The target is the anti-sigma factor antagonist from Dactylosporangium.

Target sequence: MNSDRRSGSGLTITAAAGPGGVVLVASGALDYHSSEHFAAAVNEAFADGAAELVAELSALSYCDSSGVAALVRAHKQAMREGRRFVVRNPDTTLSRVLALTGLDSVLTIEH

Starting nanobody, numbered sequentially along the chain: QVQLQESGGGLVQAGGSLRLSCAASGRISSSSIMAWFRQTPGKEREFVAAISWSGGLLLYADSVKGRLTISRGNAKNTVSLQMNVLKPDDTAVYYCAAIEPEPGEPSVYWGQGTQVTVSS

In silico complex, binder last:
């Protein structure tokens, strides 16, 4: 298993083919230190022509306000470019934050 | 461990403006989400707007987009809600909240609320 316990921050993103485009499997922490790494992966997928981008979060161990902001930015970029962005398998903590902020009615969330 | 104090509510005519402030004391992490909610009698609290101390989060409920603006205030540990073009439907108690991500379930801290009344 790829270790994502690097000191400071650690986010590992693996891109895989999905039914409508690309699945980004994220593991480790999506936080202030890693949010630009996530954004770059999103940009690459859309630049390569993906019509749909899935952020698979089942292996994500931590997500704070910077991570939430990164998810929102990906959503907004998808809207601007006529693409779909899907958040898949957020954990209990993230799901509750999304519900409190009303983002569960804005983002497309799957389980 | 976080205490929140709202100010700036009051009575205003429809079409008018108010500026709400929320001062936070105690420890607020850079990963925190600061938010405004509102509540009318007999209804659940409704999300209005959110901002992060860092990380670029800025969110609005659809019902308030273009009319209400959340920002960090000029004073330390303060968030503000600028409320323009107010409608009678905006009448509510407005609460400031601090949402701290934590394993399991986030911690949510609430202020005491400030009344906003918009008369026609």
């Amino acid at each position: 298993m790829n270790s994502d316990r690097r000191s400071g921050s650690g986010l590992t993103i693996t891109a895989a083919a999905g039914p409508g485009g690309v699945v980004l499997v994220a593991s480790g922490a999506l936080d202030y230190h890693s949010s630009e790494h996530f954004a770059a992966a999103v940009n690459e997928a859309f630049a390569d022509g993906a019509a749909e981008l899935v952020a698979e979060l089942s292996a994500l161990s931590y997500c704070d306000s910077s991570g939430v902001a990164a998810l929102v930015r990906a959503h907004k970029q998808a809207m601007r470019e006529g693409r779909r962005f899907v958040v898949r398998n957020p954990d209990t903590t993230l799901s509750r934050v999304l519900a409190l902020t009303g983002l569960d009615s804005v983002l497309t969330i799957e389980h | 461990q976080v205490q929140l104090q709202e100010s700036g509510g009051g009575l205003v005519q429809a079409g008018g403006s108010l500026r709400l402030s929320c001062a936070a004391s105690g420890r607020i992490s850079s990963s925190s989400i600061m938010a405004w909610f509102r509540q009318t009698p007999g209804k659940e609290r409704e999300f209005v707007a959110a901002i992060s101390w860092s990380g670029g989060l800025l969110l609005y409920a659809d019902s308030v987009k273009g009319r209400l603006t959340i920002s960090r205030g000029n004073a330390k540990n303060t968030v503000s809600l600028q409320m323009n073009v107010l409608k009678p439907d905006d009448t509510a108690v407005y609460y400031c909240a601090a949402i701290e991500p934590e394993p399991g379930e986030p911690s949510v801290y609430w202020g005491q609320g400030t009344q906003v009344t918009v008369s026609s």

All structures here are modeled, and every effect on binding is a prediction drawn from them, not a measurement.

Q: In the binder's CDR1, Ser31 rests against the target's Asp64 and hydrogen-bonds through its backbone to Ser65. What is the verdict on Ser31→Pro?

A: Detrimental, by prediction. The candidate has no reliable docked arrangement. Proline lacks an amide hydrogen and restricts the backbone, so it may disturb the geometry needed to meet Ser65. The starting design remains the template on which swaps are made.

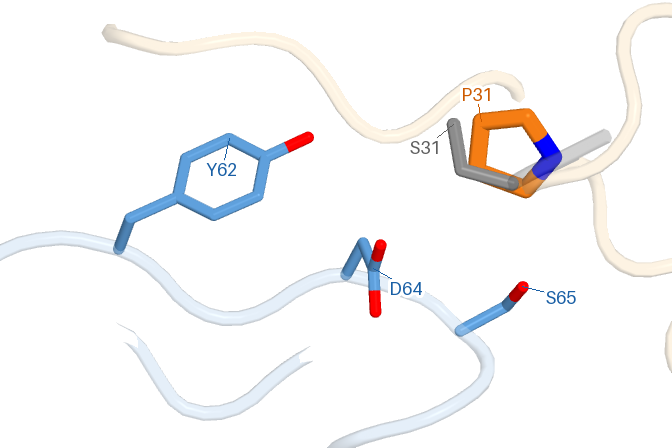
Ser31→Pro beside Tyr62, Asp64 and Ser65, with the old side chain in gray, the new one in orange and target residues in blue. Here and below, any dashes link polar atoms that lie close in one sampled model; only those that persist from model to model count as bonds in the text.

Q: Leu57 in CDR2 sits against Val68 and Ala69 on a target helix. Does Leu57→Met make this nanobody a better binder?

A: No, a much worse one in the model, with no convincing placement on the target. Methionine is also hydrophobic, but it is longer and more flexible, so this patch probably prefers leucine's compact, branched shape. Leu57 stays.

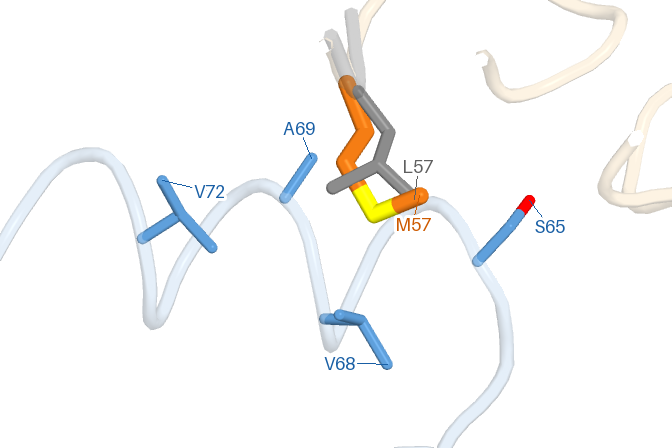
Leu57→Met laid onto the earlier design's pose, near target Ser65, Val68, Ala69 and Val72.

Q: Pro106 in CDR3 lies against the target's Thr93, Arg96 and Val97. Does binding get worse or better with Pro106→Asp?

A: Much worse, the prediction says, and the complex becomes uncertain. Aspartate might seem a natural partner for Arg96, but it also brings a charge up to Val97 and the nonpolar parts of this helix, which likely costs more than it returns. The swap is dropped.

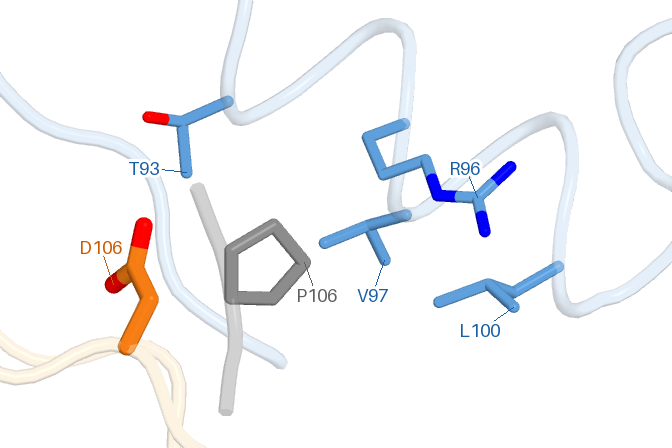
Pro106→Asp laid onto the earlier design's pose, near target Thr93, Arg96, Val97 and Leu100.

Q: Gly56 in CDR2 only grazes the target's Ala69 and Arg73. Would you expect Gly56→Asp to help the binder engage?

A: Yes, it is predicted to help. Asp56 hydrogen-bonds to the target's Ser66 and nestles against Ser66 and Ala69, while the backbone of the binder's Glu105 gains a bond to Thr93. The likely benefit is a polar anchor where glycine had no side chain to offer. This candidate becomes the template.

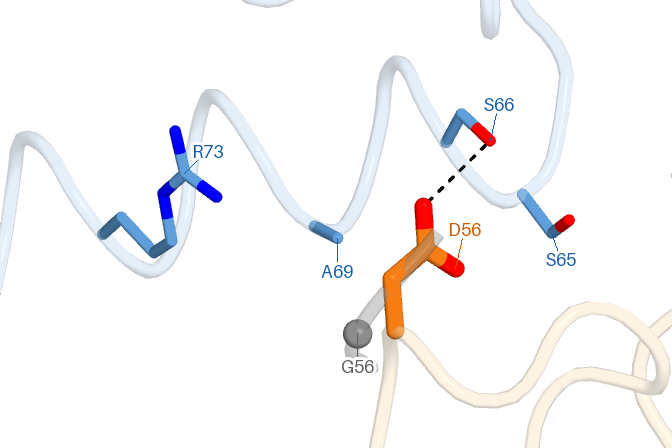
Gly56→Asp with target Ser65, Ser66, Ala69 and Arg73.

Q: Pro101 in CDR3 leans on the target's Asp64. How does Pro101→Met change binding?

A: It boosts predicted binding greatly. Met101 keeps the Asp64 contact and extends to the target's Val68, Thr93, Leu94 and Val97. Its long nonpolar side chain appears to fill a largely hydrophobic space between helices that proline could not reach. Met101 joins Asp56 in the template.

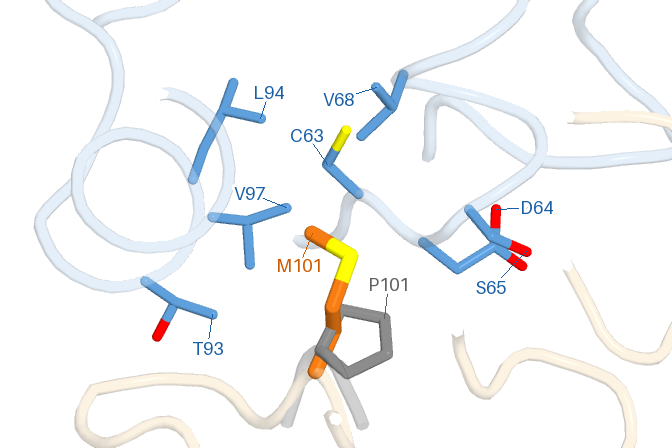
Pro101→Met among target Asp64, Val68, Thr93, Leu94 and Val97.

Q: Ile99 in CDR3 presses against the target's Leu100. Should I expect Ile99→Val to boost binding?

A: No, expect a steep decline, as the model finds no dependable binding position. Valine is only one carbon smaller, so the lost contact alone hardly explains this. Isoleucine may also support the shape of CDR3. The template keeps Ile99.

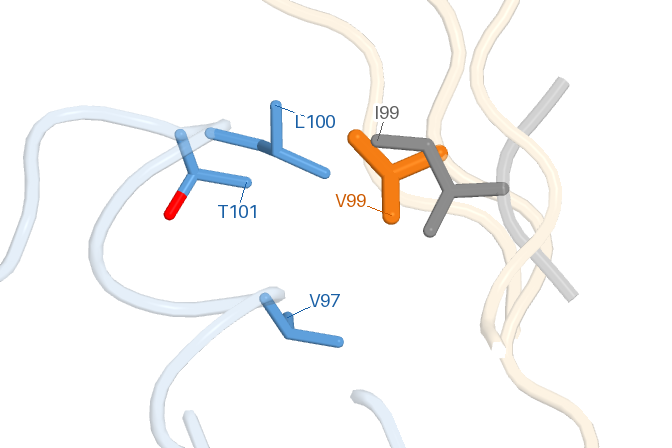
Ile99→Val near target Val97, Leu100 and Thr101.

Q: In the current template, the binder's Pro106 contacts the target's Thr93 and Arg96. Verdict on Pro106→Val?

A: Beneficial, as computed. Val106 covers Thr93, Arg96 and Val97, and its backbone hydrogen-bonds to Arg96. Elsewhere in CDR3, Pro103 meets the target's Tyr62 and the Met101 backbone bonds to it, while Ile99 leaves Leu100 and Glu102 loses its backbone bond to Thr93.

Valine probably suits this spot because it stays nonpolar, unlike aspartate, and lets the loop resettle, unlike proline. It is carried forward.

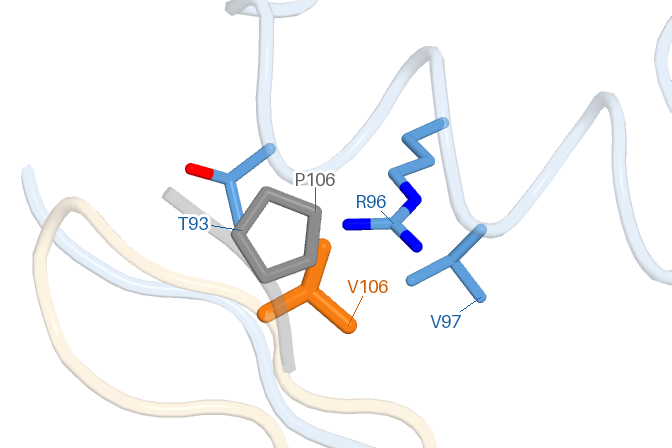
Pro106→Val with target Thr93, Arg96 and Val97.

Q: Ile33 in CDR1 touches the target's Ser65, and Leu59 in CDR2 lies on Thr101 and Leu103. Does Ile33→His/Leu59→Ser make a better binder?

A: No, it is predicted to make a far worse one. His33 reaches Ser65 and Thr101, and Ser59 bonds to the Thr101 backbone while still touching Leu103. The binder's Phe47 and Ala50 also gain contacts nearby, but its Ser31 loses hold of Asp64 and Ser65 entirely.

The new contacts apparently cannot repay the loss of that anchor and of hydrophobic bulk. Neither swap can be blamed alone, and both are discarded.

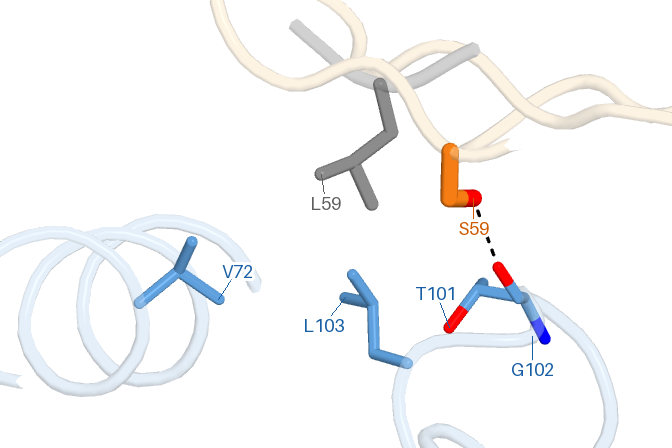
Leu59→Ser near target Val72, Thr101, Gly102 and Leu103.

Q: The binder's Asp56 hydrogen-bonds to the target's Ser66 and sits against Ser66 and Ala69. Is binding worse or better with Asp56→Ser?

A: Worse, most likely, going by the model. Ser56 merely brushes Ser65, Ser66, Ala69 and Arg73, and the hydrogen bond is gone. Serine is polar but, like glycine, seems too short to anchor here. Asp56 stays.

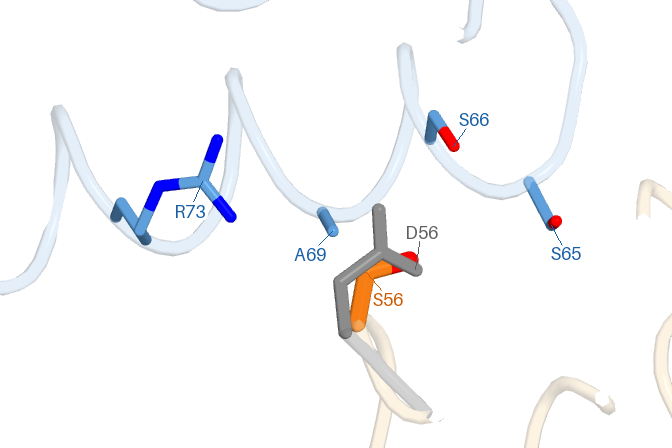
Asp56→Ser with target Ser65, Ser66, Ala69 and Arg73.

Q: In CDR3, Met101 contacts the target's Asp64, Val68 and Val97 and bonds through its backbone to Tyr62, while the Glu105 backbone bonds to Thr93. Would you expect Met101→Phe/Glu105→Ser to help engagement?

A: Yes, the model says it should. Phe101 spreads across Tyr62, Cys63, Asp64, Ser65 and Val97, and the binder's Leu57 adds a contact with Val72. Ser105 hardly reaches Thr93, and both backbone bonds disappear.

A broad aromatic ring against the target's loop is a plausible source of the gain, though the swaps come together and neither can take the credit. Both enter the template.

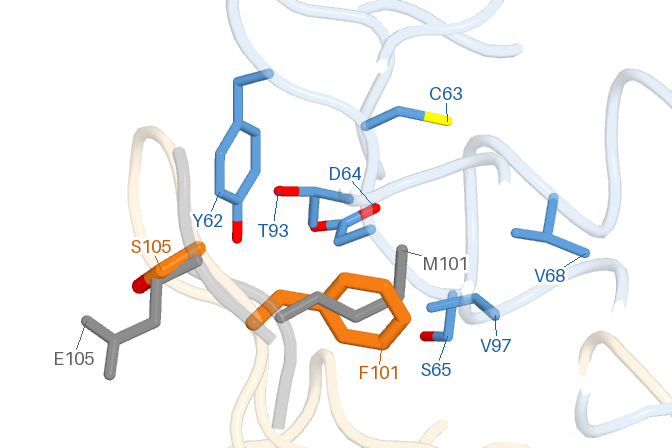
Met101→Phe/Glu105→Ser with target Tyr62, Cys63, Asp64, Ser65, Thr93 and Val97.

Q: Glu102 in CDR3 makes only glancing contact with the target's Tyr62. How does Glu102→Gln change binding?

A: It leaves predicted binding about as it is. Gln102 is just as loosely placed beside Tyr62, which suggests that the negative charge matters little here. The template keeps Glu102.

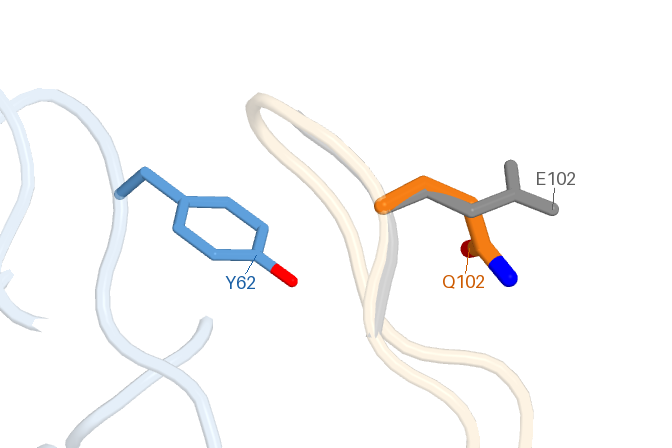
Glu102→Gln beside target Tyr62.

Q: The binder's Ser105 skims the target's Thr93. Should I expect a boost from Ser105→Val?

A: No, expect no real change. Val105 also stays at the fringe of Thr93, and a hydrophobic group presumably earns little without a surface to bury itself against. Ser105 stays.

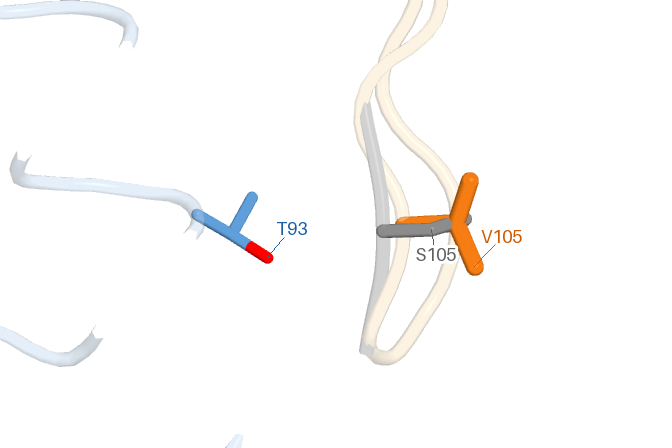
Ser105→Val beside target Thr93.

Q: Ser32 in CDR1 scarcely touches the target's Ser65, while Asp56 in CDR2 bonds to Ser66 and rests on Ala69. Verdict on Ser32→Asp/Asp56→Ser?

A: Detrimental, in the model. Asp32 remains marginal, Ser56 again lacks the Ser66 bond, and the binder's Leu57 slips off Val72. Asp56→Ser was unfavorable alone on an earlier template, so it is the likelier cause, and the effect of Asp32 is unresolved. Neither is kept.

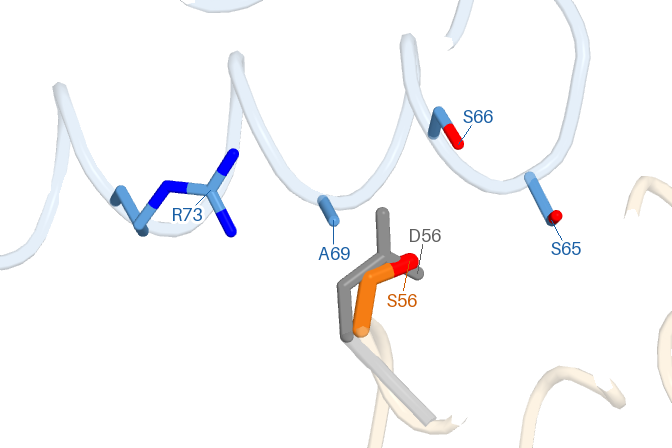
Asp56→Ser near target Ser65, Ser66, Ala69 and Arg73.

Q: The binder's Ser105 still sits at the edge of the target's Thr93. Does Ser105→Tyr make a better binder?

A: No, it is predicted to be about the same. Even this large ring makes only slight contact with Thr93. With serine, valine and tyrosine faring alike, the side chain probably faces mostly solvent. The template is unchanged.

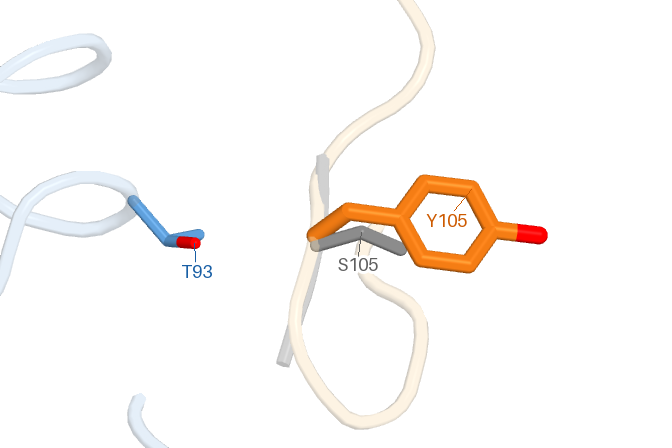
Ser105→Tyr beside target Thr93.

Q: Ile33 in CDR1 rests on the target's Ser65, and Pro103 in CDR3 just brushes Tyr62. Does binding get worse or better with Ile33→Asp/Pro103→Leu?

A: Far worse, by prediction, with no trustworthy model of the complex. Asp33 may bury a charge where isoleucine gave nonpolar packing, and losing Pro103 may loosen CDR3. The two effects cannot be separated, and both swaps are dropped.

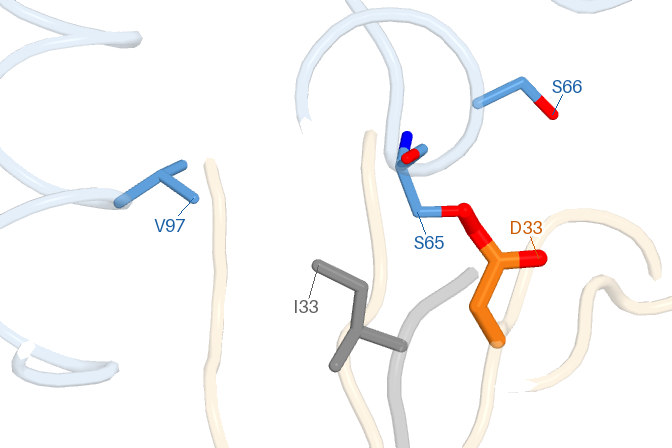
Ile33→Asp near target Ser65, Ser66 and Val97.

Q: The binder's Ser32 has only faint contact with the target's Ser65. Would you expect Ser32→Ala to help engagement?

A: No, modeled engagement seems unaffected. Ala32 is equally peripheral, so the serine hydroxyl appears to contribute little. The template retains Ser32.

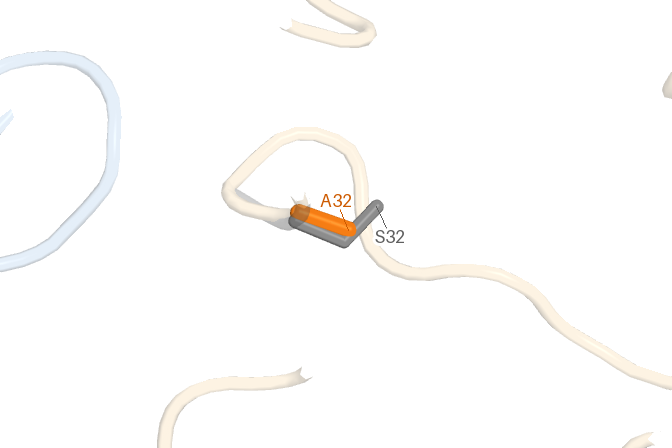
Ser32→Ala, with no target residue close enough to be drawn.

Q: Val106 in CDR3 covers the target's Thr93, Arg96 and Val97 and bonds through its backbone to Arg96. How does Val106→Pro change binding?

A: It erodes predicted binding. Pro106 holds no consistent contact with the target. The binder's Ser107 picks up a bond to Arg96 and Phe101 gains Val68, but Phe101 leaves Tyr62 and the Gly104 backbone lets go of Thr93. Proline's rigidity likely pushes the loop into a poorer fit, which agrees with the earlier gain from replacing it. Val106 stays.

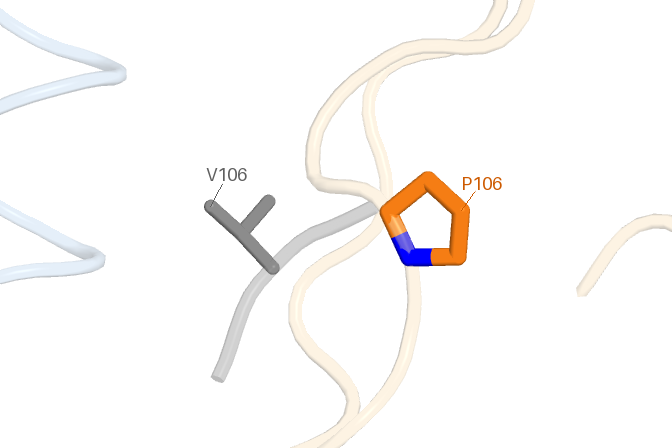
Val106→Pro with the old binder laid onto the new pose, and no target residue close enough to be drawn.

The best design overall carries Gly56→Asp/Pro101→Phe/Glu105→Ser/Pro106→Val. It is predicted to bind far better than the starting nanobody, and its interface is modeled with confidence.

Final sequence: QVQLQESGGGLVQAGGSLRLSCAASGRISSSSIMAWFRQTPGKEREFVAAISWSGDLLLYADSVKGRLTISRGNAKNTVSLQMNVLKPDDTAVYYCAAIEFEPGSVSVYWGQGTQVTVSS

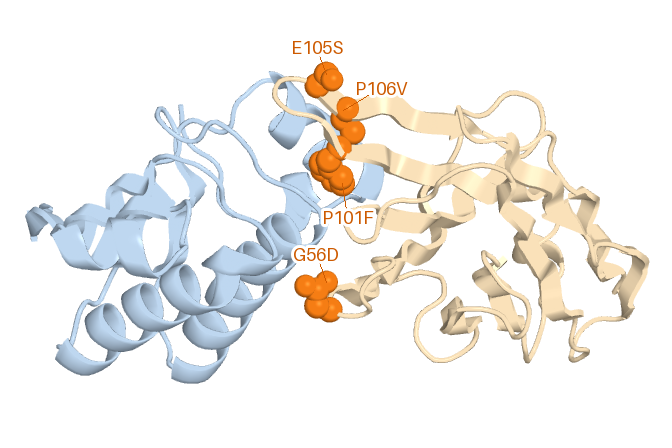
The final complex, with the target in pale blue, the binder in pale orange and side chains that differ from the start as orange spheres.

So what does this target want? The predictions favor nonpolar side chains against its helices. That means a large one at binder position 101, where phenylalanine spans the target's Tyr62 to Ser65 and Val97, a branched valine at 106 over Thr93, Arg96 and Val97, and leucine at 57 over Val68, Ala69 and Val72. The binder's Ile33 on Ser65, Phe37 on Leu100, Phe47 on Thr101, and Leu59 on Thr101 and Leu103 complete the packing, though none is tested alone.

The favored polar anchors are an aspartate at 56 that reaches the target's Ser66, plus backbone bonds from Ser31 to Ser65, Gly104 to Thr93 and Val106 to Arg96. Binder positions 32, 102 and 105 tolerate the single swaps tried in the finished design without predicted gain.

The models argue against proline at binder positions 31, 101 and 106, aspartate at 106, and glycine or serine at 56. They also disfavor the paired swaps that put polar residues at 33 and 59. Even mild-looking changes deserve caution, since Leu57→Met and Ile99→Val are both predicted to be very costly.